# Designing a nanobody against ribosomal protein L14e

The target is the archaeal 50S ribosomal protein L14e.

Target sequence: MVVERGRVCTKLLGREAGNICAITERVDKNFAMVVGPNVRKRRCNITHLELHDTKLELPDEASDDDFINELTKMIQ

Starting nanobody, numbered sequentially along the chain: QVQLVESGGGLVQPGGSLRLSCAASGFTFRKLIVNWYRQVPGQGLEWVTSISPKGKTGYADSVKGRFTVSRDNPKSTVSLQMNSLKPEDTGVYYCMAMDTSLLGVKHWGQGTQVTVSS

Here is the predicted structure of the unmutated complex.
């Protein structure tokens, strides 16, 4: 799986562990920005993410709330 | 079908130790992220620790250095070694598992009581 905008992930560690999120951007080779319904927007070490086959297909101008809304539909 | 069963809880004096176990059945265990939470009287659930499918661990600040989580994939179990127990560690300890291939599905055990009291 590719570390890229729209990649659906699960956080593996910390108080948000087990929560679904998506990558909004790759920061560098070690870090990516993530958001999710129960995941605060923040920089996250890529090795602390479980990458899924699913990629959100949102336009480039999509907001963080758009990502959160699509992820919320997936949980239900 | 799928089931998580916690065990190993009990009454212990401050400074004592307990080892909790979470036995999983009906899962593809090697794909599970497993978490320990605790329900402290009068409060919501508090995250305690996590262990990833690849064995990476994370701990709440309040338990770092005292608690150690581990997994045994052949036995489909996760263990929580709790040392130097304090009264504030009292609560019902739950394991929660998520299969990383099944998005958003959380499975909870029924919990095991830990009481730390002098």

Every structure and binding outcome here is predicted by computation, and none is measured.

## The three CDR loops

Problem: The starting nanobody is the first parent. What does S52→E + T100→D, in CDR2 and CDR3, do to it?

Solution: The pair is expected to reduce affinity. Two small hydroxyl side chains become acids, but neither parent nor variant can be placed reliably on the target, so no contact explains the loss.

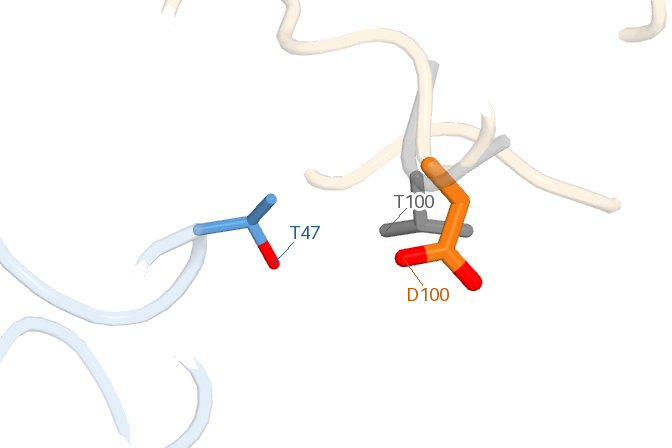
T100→D near target T47, with the old binder overlaid on the new pose; the old side chain is gray, the new one orange and the target blue. Dashes in these pictures mark polar contacts in a single prediction; the text follows the consensus of the predictions, so the two can differ.

Problem: What about opposite charges within CDR3, M98→D + T100→R?

Solution: This design is expected to be a weaker binder. It gives up a hydrophobic methionine and adds two groups that are costly to bury. With the binding mode still uncertain, neither can be singled out.

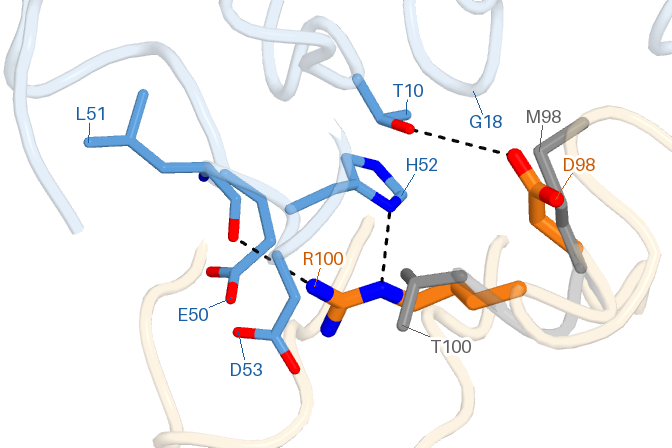
M98→D + T100→R near target T10, G18, E50 and H52, with the old binder overlaid on the new pose.

Problem: Does L103→I, further along CDR3, make a difference?

Solution: Expected affinity is about the same. Isoleucine keeps leucine's size and hydrophobicity and only moves the branch point. The nanobody still has no well-defined seat, and the parent stays.

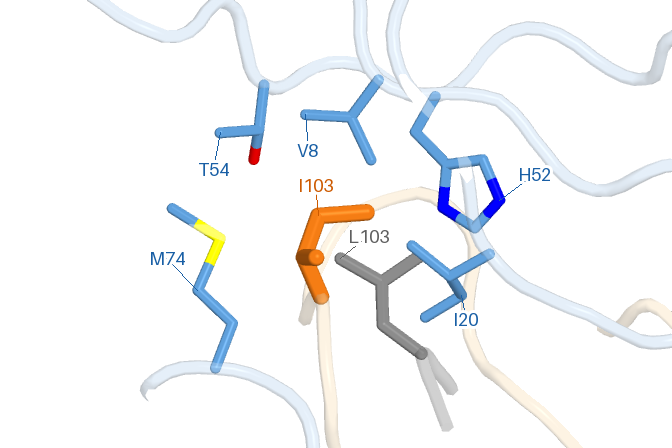
L103→I with target V8, I20, H52, T54 and M74.

Problem: How does S50→K + P53→Y fare in CDR2?

Solution: A weaker binder is expected. A long cation replaces a small serine and an aromatic ring replaces a rigid proline, but the placement remains too doubtful to say which matters.

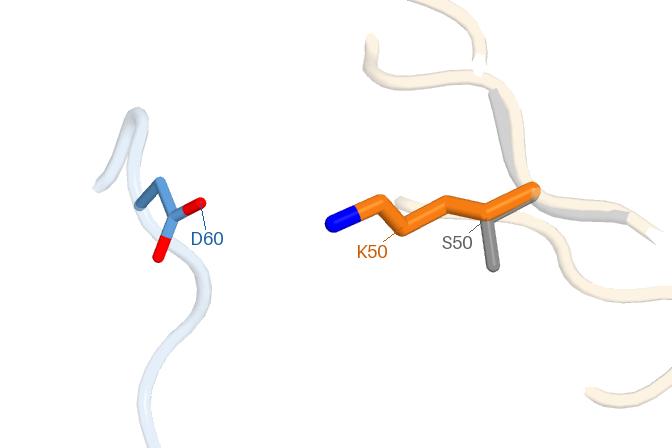
S50→K near target D60, with the old binder overlaid on the new pose.

Problem: And I33→K, in CDR1?

Solution: The substitution is expected to reduce affinity. This position may prefer a hydrophobic side chain to a charged one, though there are no dependable contacts to check that against.

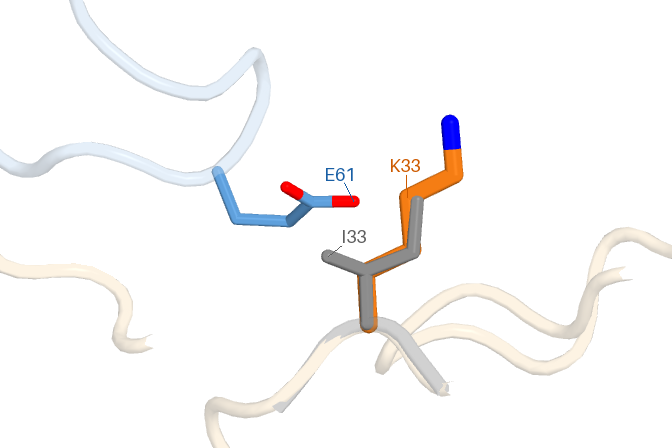
I33→K near target E61, with the old binder overlaid on the new pose.

Problem: What happens with S50→R alone in CDR2?

Solution: This too is expected to be a weaker binder, and the starting sequence remains the parent. No convincing binding mode emerges, but the single substitution suggests that bulk, positive charge or both are unwelcome here.

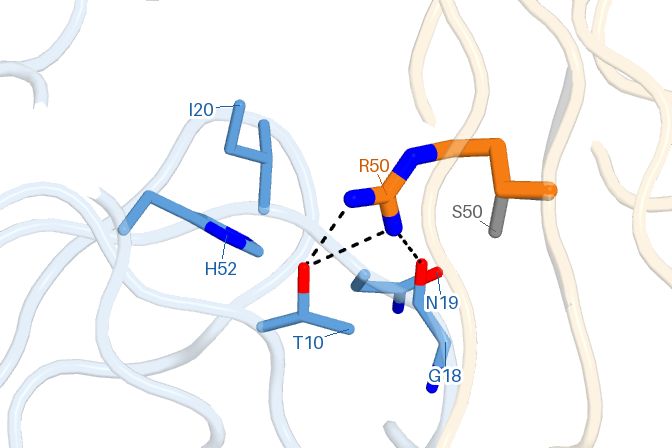
S50→R near target T10, G18, N19, I20 and H52, with the old binder overlaid on the new pose.

Problem: What follows from I33→V + S50→G, across CDR1 and CDR2?

Solution: The design is expected to be a far stronger binder and becomes the parent. The nanobody now has a defined placement, with V33 resting against target L12 and G50 just grazing target L13. Both side chains shrink, which plausibly makes room for these two loop leucines while valine keeps a hydrophobic surface. The substitutions arrive together, so the credit cannot be divided.

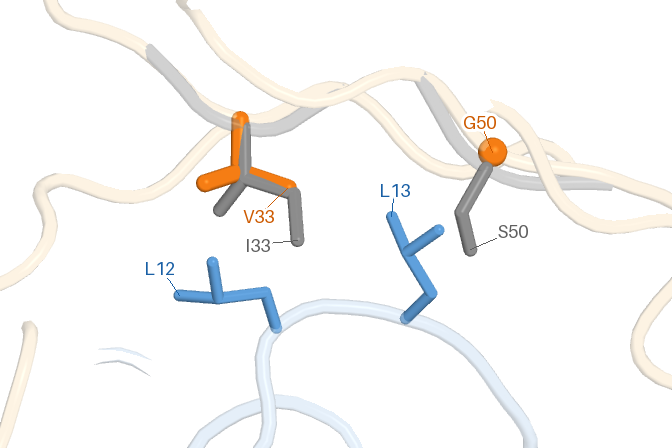
I33→V + S50→G beside target L12 and L13, with the old binder overlaid on the new pose.

## The target's L12–A17 loop and its flanks

Problem: How does the parent respond to N35→D in CDR1?

Solution: The substitution is expected to reduce affinity sharply. N35 hydrogen-bonds to the backbone of target L12 and G14 and lies against L13, whereas D35 keeps only the L13 contact. Aspartate has nearly the same shape but lacks the amide donor, so it probably leaves an unpartnered charge beside the loop.

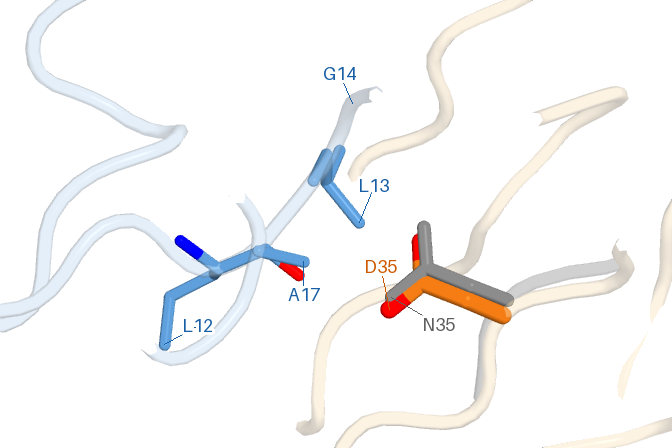
N35→D with target L12, L13, G14 and A17.

Problem: What is the effect of L102→I + L103→F in CDR3?

Solution: Affinity is expected to stay about level, and the parent is kept. I102 retains the backbone hydrogen bond to target T10 and the packing against I20 and H52. F103 reaches target M74 as well as I75, without evident benefit. This patch seems to accept more than one hydrophobic shape.

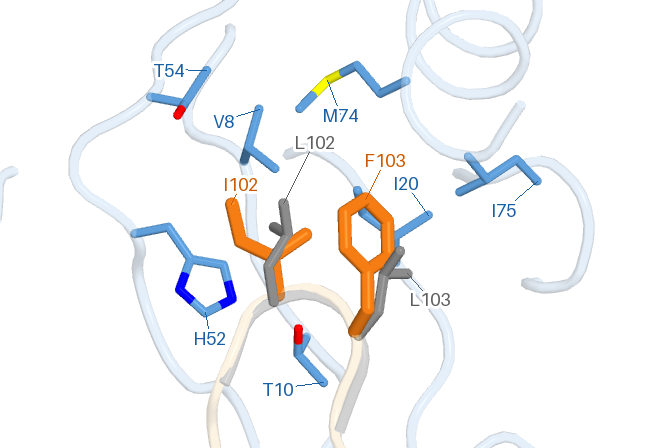
L102→I + L103→F with target T10, I20, H52, M74 and I75.

Problem: Suppose CDR3 carries M98→V. What then?

Solution: We expect a weaker binder. Methionine spans target L12, A17 and G18, while the shorter valine reaches only G18. Binder L102 also loses its hold on target T10 and I20. New contacts from binder M96 to target A17, and from binder K106 to target G18 and N19, apparently fail to compensate. Position 98 seems to need reach.

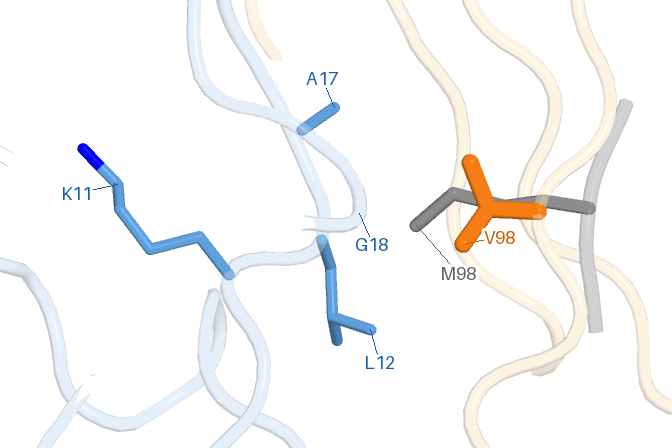
M98→V with target K11, L12, A17 and G18.

Problem: Where does G58→L + M98→F, in CDR2 and CDR3, lead?

Solution: The pair is expected to enhance affinity and is carried forward. L58 packs against target L13 and H48, which glycine only brushes, and F98 covers the same L12, A17 and G18 as methionine. Binder K56, M96 and K106 gain packing, while N35 and T100 lose some and L102 loses its hydrogen bond to target T10. Fuller hydrophobic cover around the loop is a likely reason, though either substitution could supply the gain.

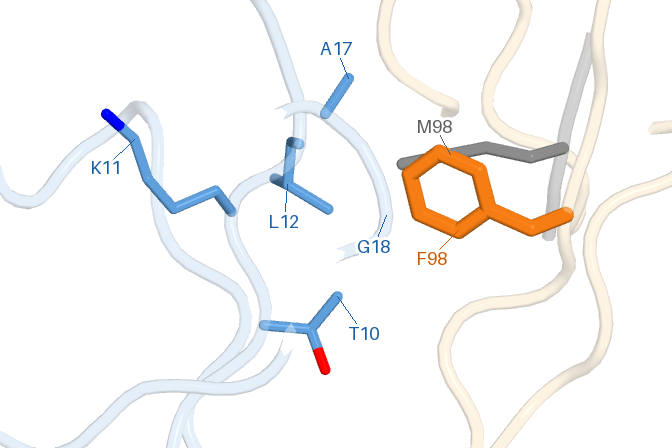
M98→F with target T10, K11, L12, A17 and G18.

Problem: At those same positions, what does L58→V + F98→M do?

Solution: The result is expected to be a much weaker binder. V58 still meets target L13 and H48, and M98 still meets L12, A17 and G18. Binder K56 leaves target H48, while T100 and L102 pick up target L12 and I20, respectively. Leucine and phenylalanine may fit more snugly, but the contacts do not explain so large a drop.

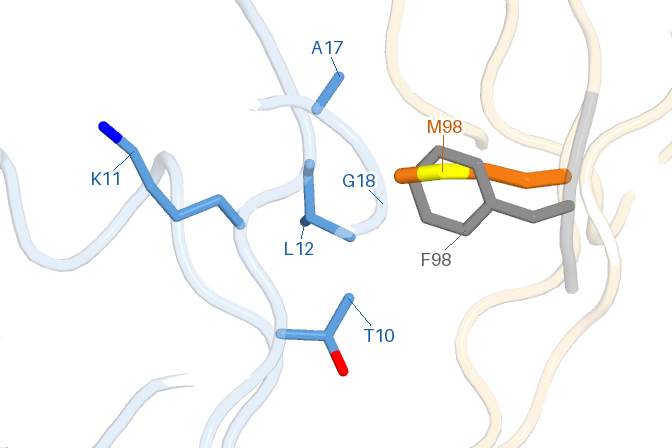
F98→M with target T10, K11, L12, A17 and G18.

Problem: How about I51→W in CDR2 with K106→H in CDR3?

Solution: I51→W + K106→H is expected to reduce affinity. K106 hydrogen-bonds to target N19 and the A17 backbone; the shorter histidine stays against G18 and bonds to its backbone instead. W51, like isoleucine, only skims target L13. Binder K54 gains a salt bridge to target E50, and F98 and T100 reach target T10, but K56 and L102 lose packing. Lysine's reach may matter, although the bulky tryptophan could also be responsible.

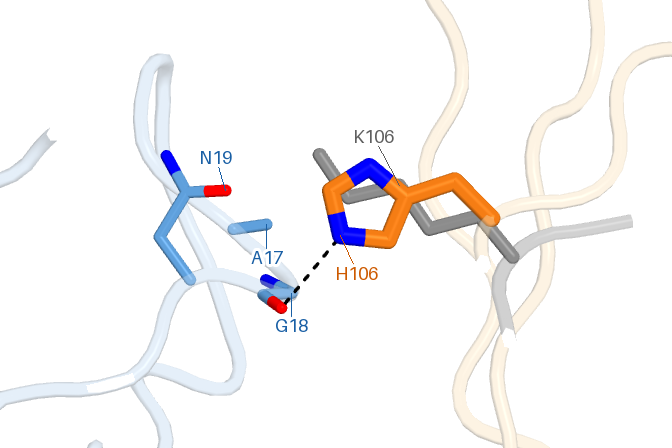
K106→H with target A17, G18 and N19.

Problem: What comes of G50→L + T100→I, in CDR2 and CDR3?

Solution: A far weaker binder is expected. In the parent, G50 sits just within reach of target L13 and T100 rests on target E50; the variant has no reliable placement at all. Leucine may crowd L13, in keeping with the lysine and arginine designs at binder position 50. Isoleucine may also be a poor neighbor for the glutamate.

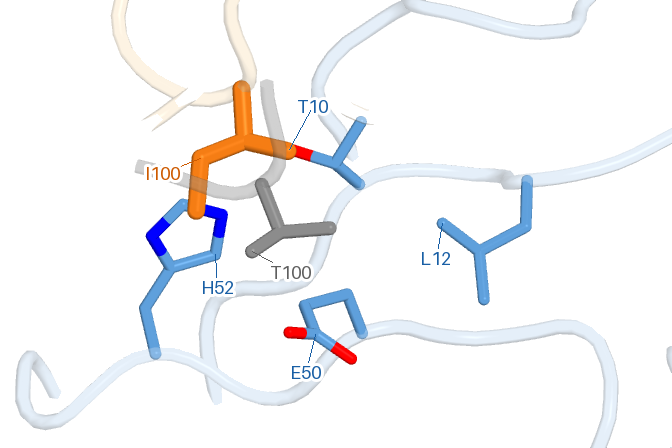
T100→I with target T10, L12, E50 and H52.

Problem: What should we make of N35→G + F98→W, in CDR1 and CDR3?

Solution: Together they are expected to reduce affinity greatly. Glycine gives up N35's hydrogen bond to the target L12 backbone. W98 keeps target L12 and G18 and spreads to T10 and K11, but leaves A17. Binder M96 and L103 lose packing as T100 and L102 gain some. The missing amide is a likely cause, given N35→D, though tryptophan may also be too large.

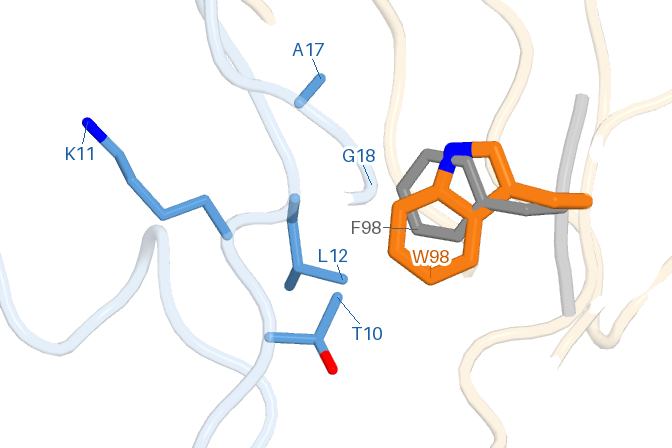
F98→W with target T10, K11, L12, A17 and G18.

Problem: Within CDR3, how does L103→G + K106→R compare with the parent?

Solution: It is expected to be a weaker binder. Arginine reproduces lysine's contacts with target A17, G18 and N19. Glycine, however, loses L103's contact with target I75, and binder L102 shifts from target M74 to I20. That points to lost packing on the target's helix, although the glycine is not tested alone.

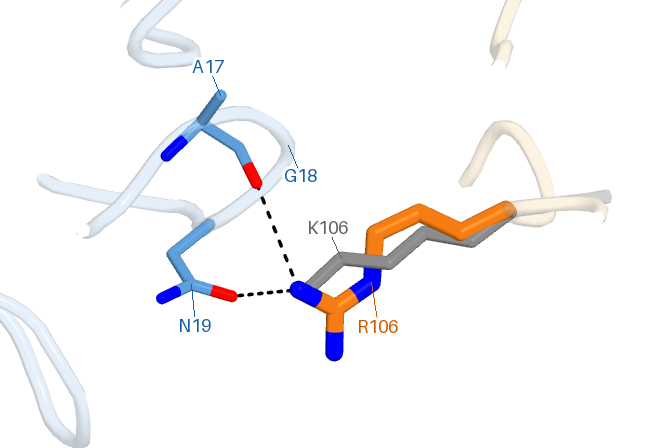
K106→R with target A17, G18 and N19.

## Around target H48 and E50, and out to CDR1

Problem: What does S52→F + T100→Q bring to CDR2 and CDR3?

Solution: The pair is expected to reduce affinity steeply. The parent's S52 lightly touches target L13 and its T100 lies against target E50, but with both enlarged the nanobody no longer settles into a dependable position. Crowding at either site is a reasonable guess.

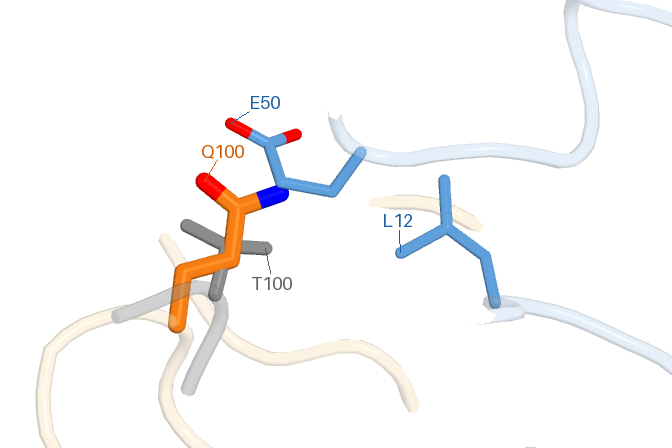
T100→Q near target L12 and E50, with the variant overlaid on the parent's pose.

Problem: What does K56→I do in CDR2?

Solution: It is expected to enhance affinity, and this design becomes the parent. Lysine packs against target H48, whereas isoleucine makes only glancing contact with L13, T47 and H48, so the contacts do not account for the gain. Perhaps a compact, uncharged side chain costs less to hold beside this partly hydrophobic patch.

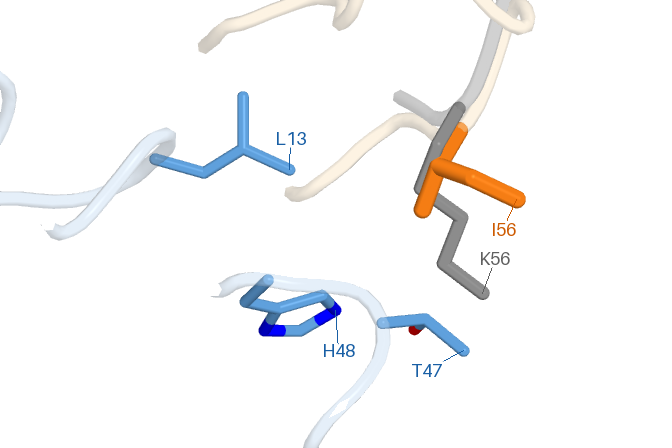
K56→I with target L13, T47 and H48.

Problem: How does K31→R fare in CDR1?

Solution: Expected affinity is essentially unchanged, and the parent keeps its lysine. Neither side chain makes lasting contact with the target, and the charge is conserved, so the interface probably notices little.

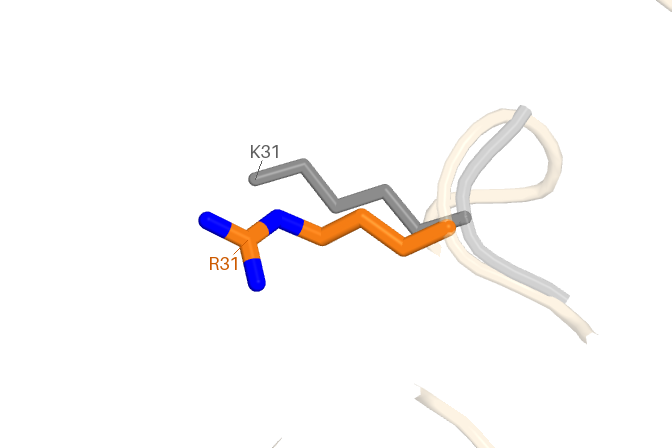
K31→R, with no target residue close enough to be drawn.

## The whole interface

The best design overall carries I33→V + S50→G + K56→I + G58→L + M98→F. It is expected to be a far stronger binder than the starting nanobody, and its interface is predicted with confidence.

Final sequence: QVQLVESGGGLVQPGGSLRLSCAASGFTFRKLVVNWYRQVPGQGLEWVTGISPKGITLYADSVKGRFTVSRDNPKSTVSLQMNSLKPEDTGVYYCMAFDTSLLGVKHWGQGTQVTVSS

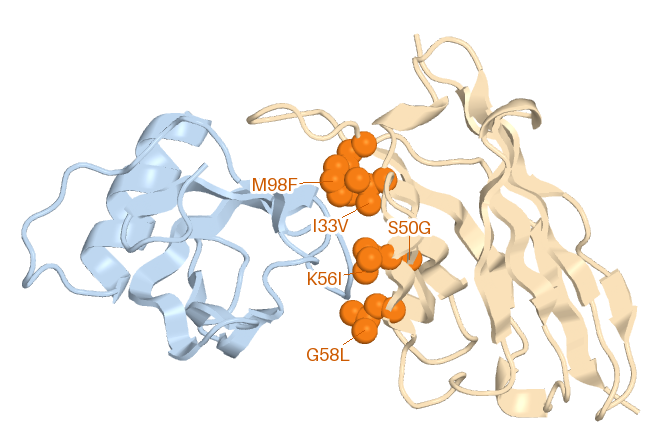
The final complex, with the target pale blue, the binder pale orange and the side chains that differ from the start as orange spheres.

What does this target want from a binder? The predictions favor hydrophobic cover around its L12–A17 loop: binder V33 on target L12, L58 on L13 and H48, M96 on A17, F98 across L12, A17 and G18, and framework W47 on G14 and R15. They also favor hydrogen-bond donors for that loop's backbone, with binder N35 reaching target L12, framework Y37 reaching G14, and K106 reaching A17 as well as nearby N19. Of these, the N35 amide has the clearest support, while Y37, like W47 and M96, is never varied.

Beyond the loop, the predictions favor hydrophobic residues at binder positions 102 and 103, facing target H52, M74 and I75, and isoleucine over lysine at binder position 56. Threonine is the safest choice at 100, against target E50, although every replacement there comes with a second substitution.

They weigh against bulk at binder position 50, where glycine appears to leave room for target L13, and against lysine at 33, aspartate at 35 and a side chain as short as valine at 98. The favored binder makes space for the target's loop, covers its leucines and supplies hydrogen bonds to its backbone.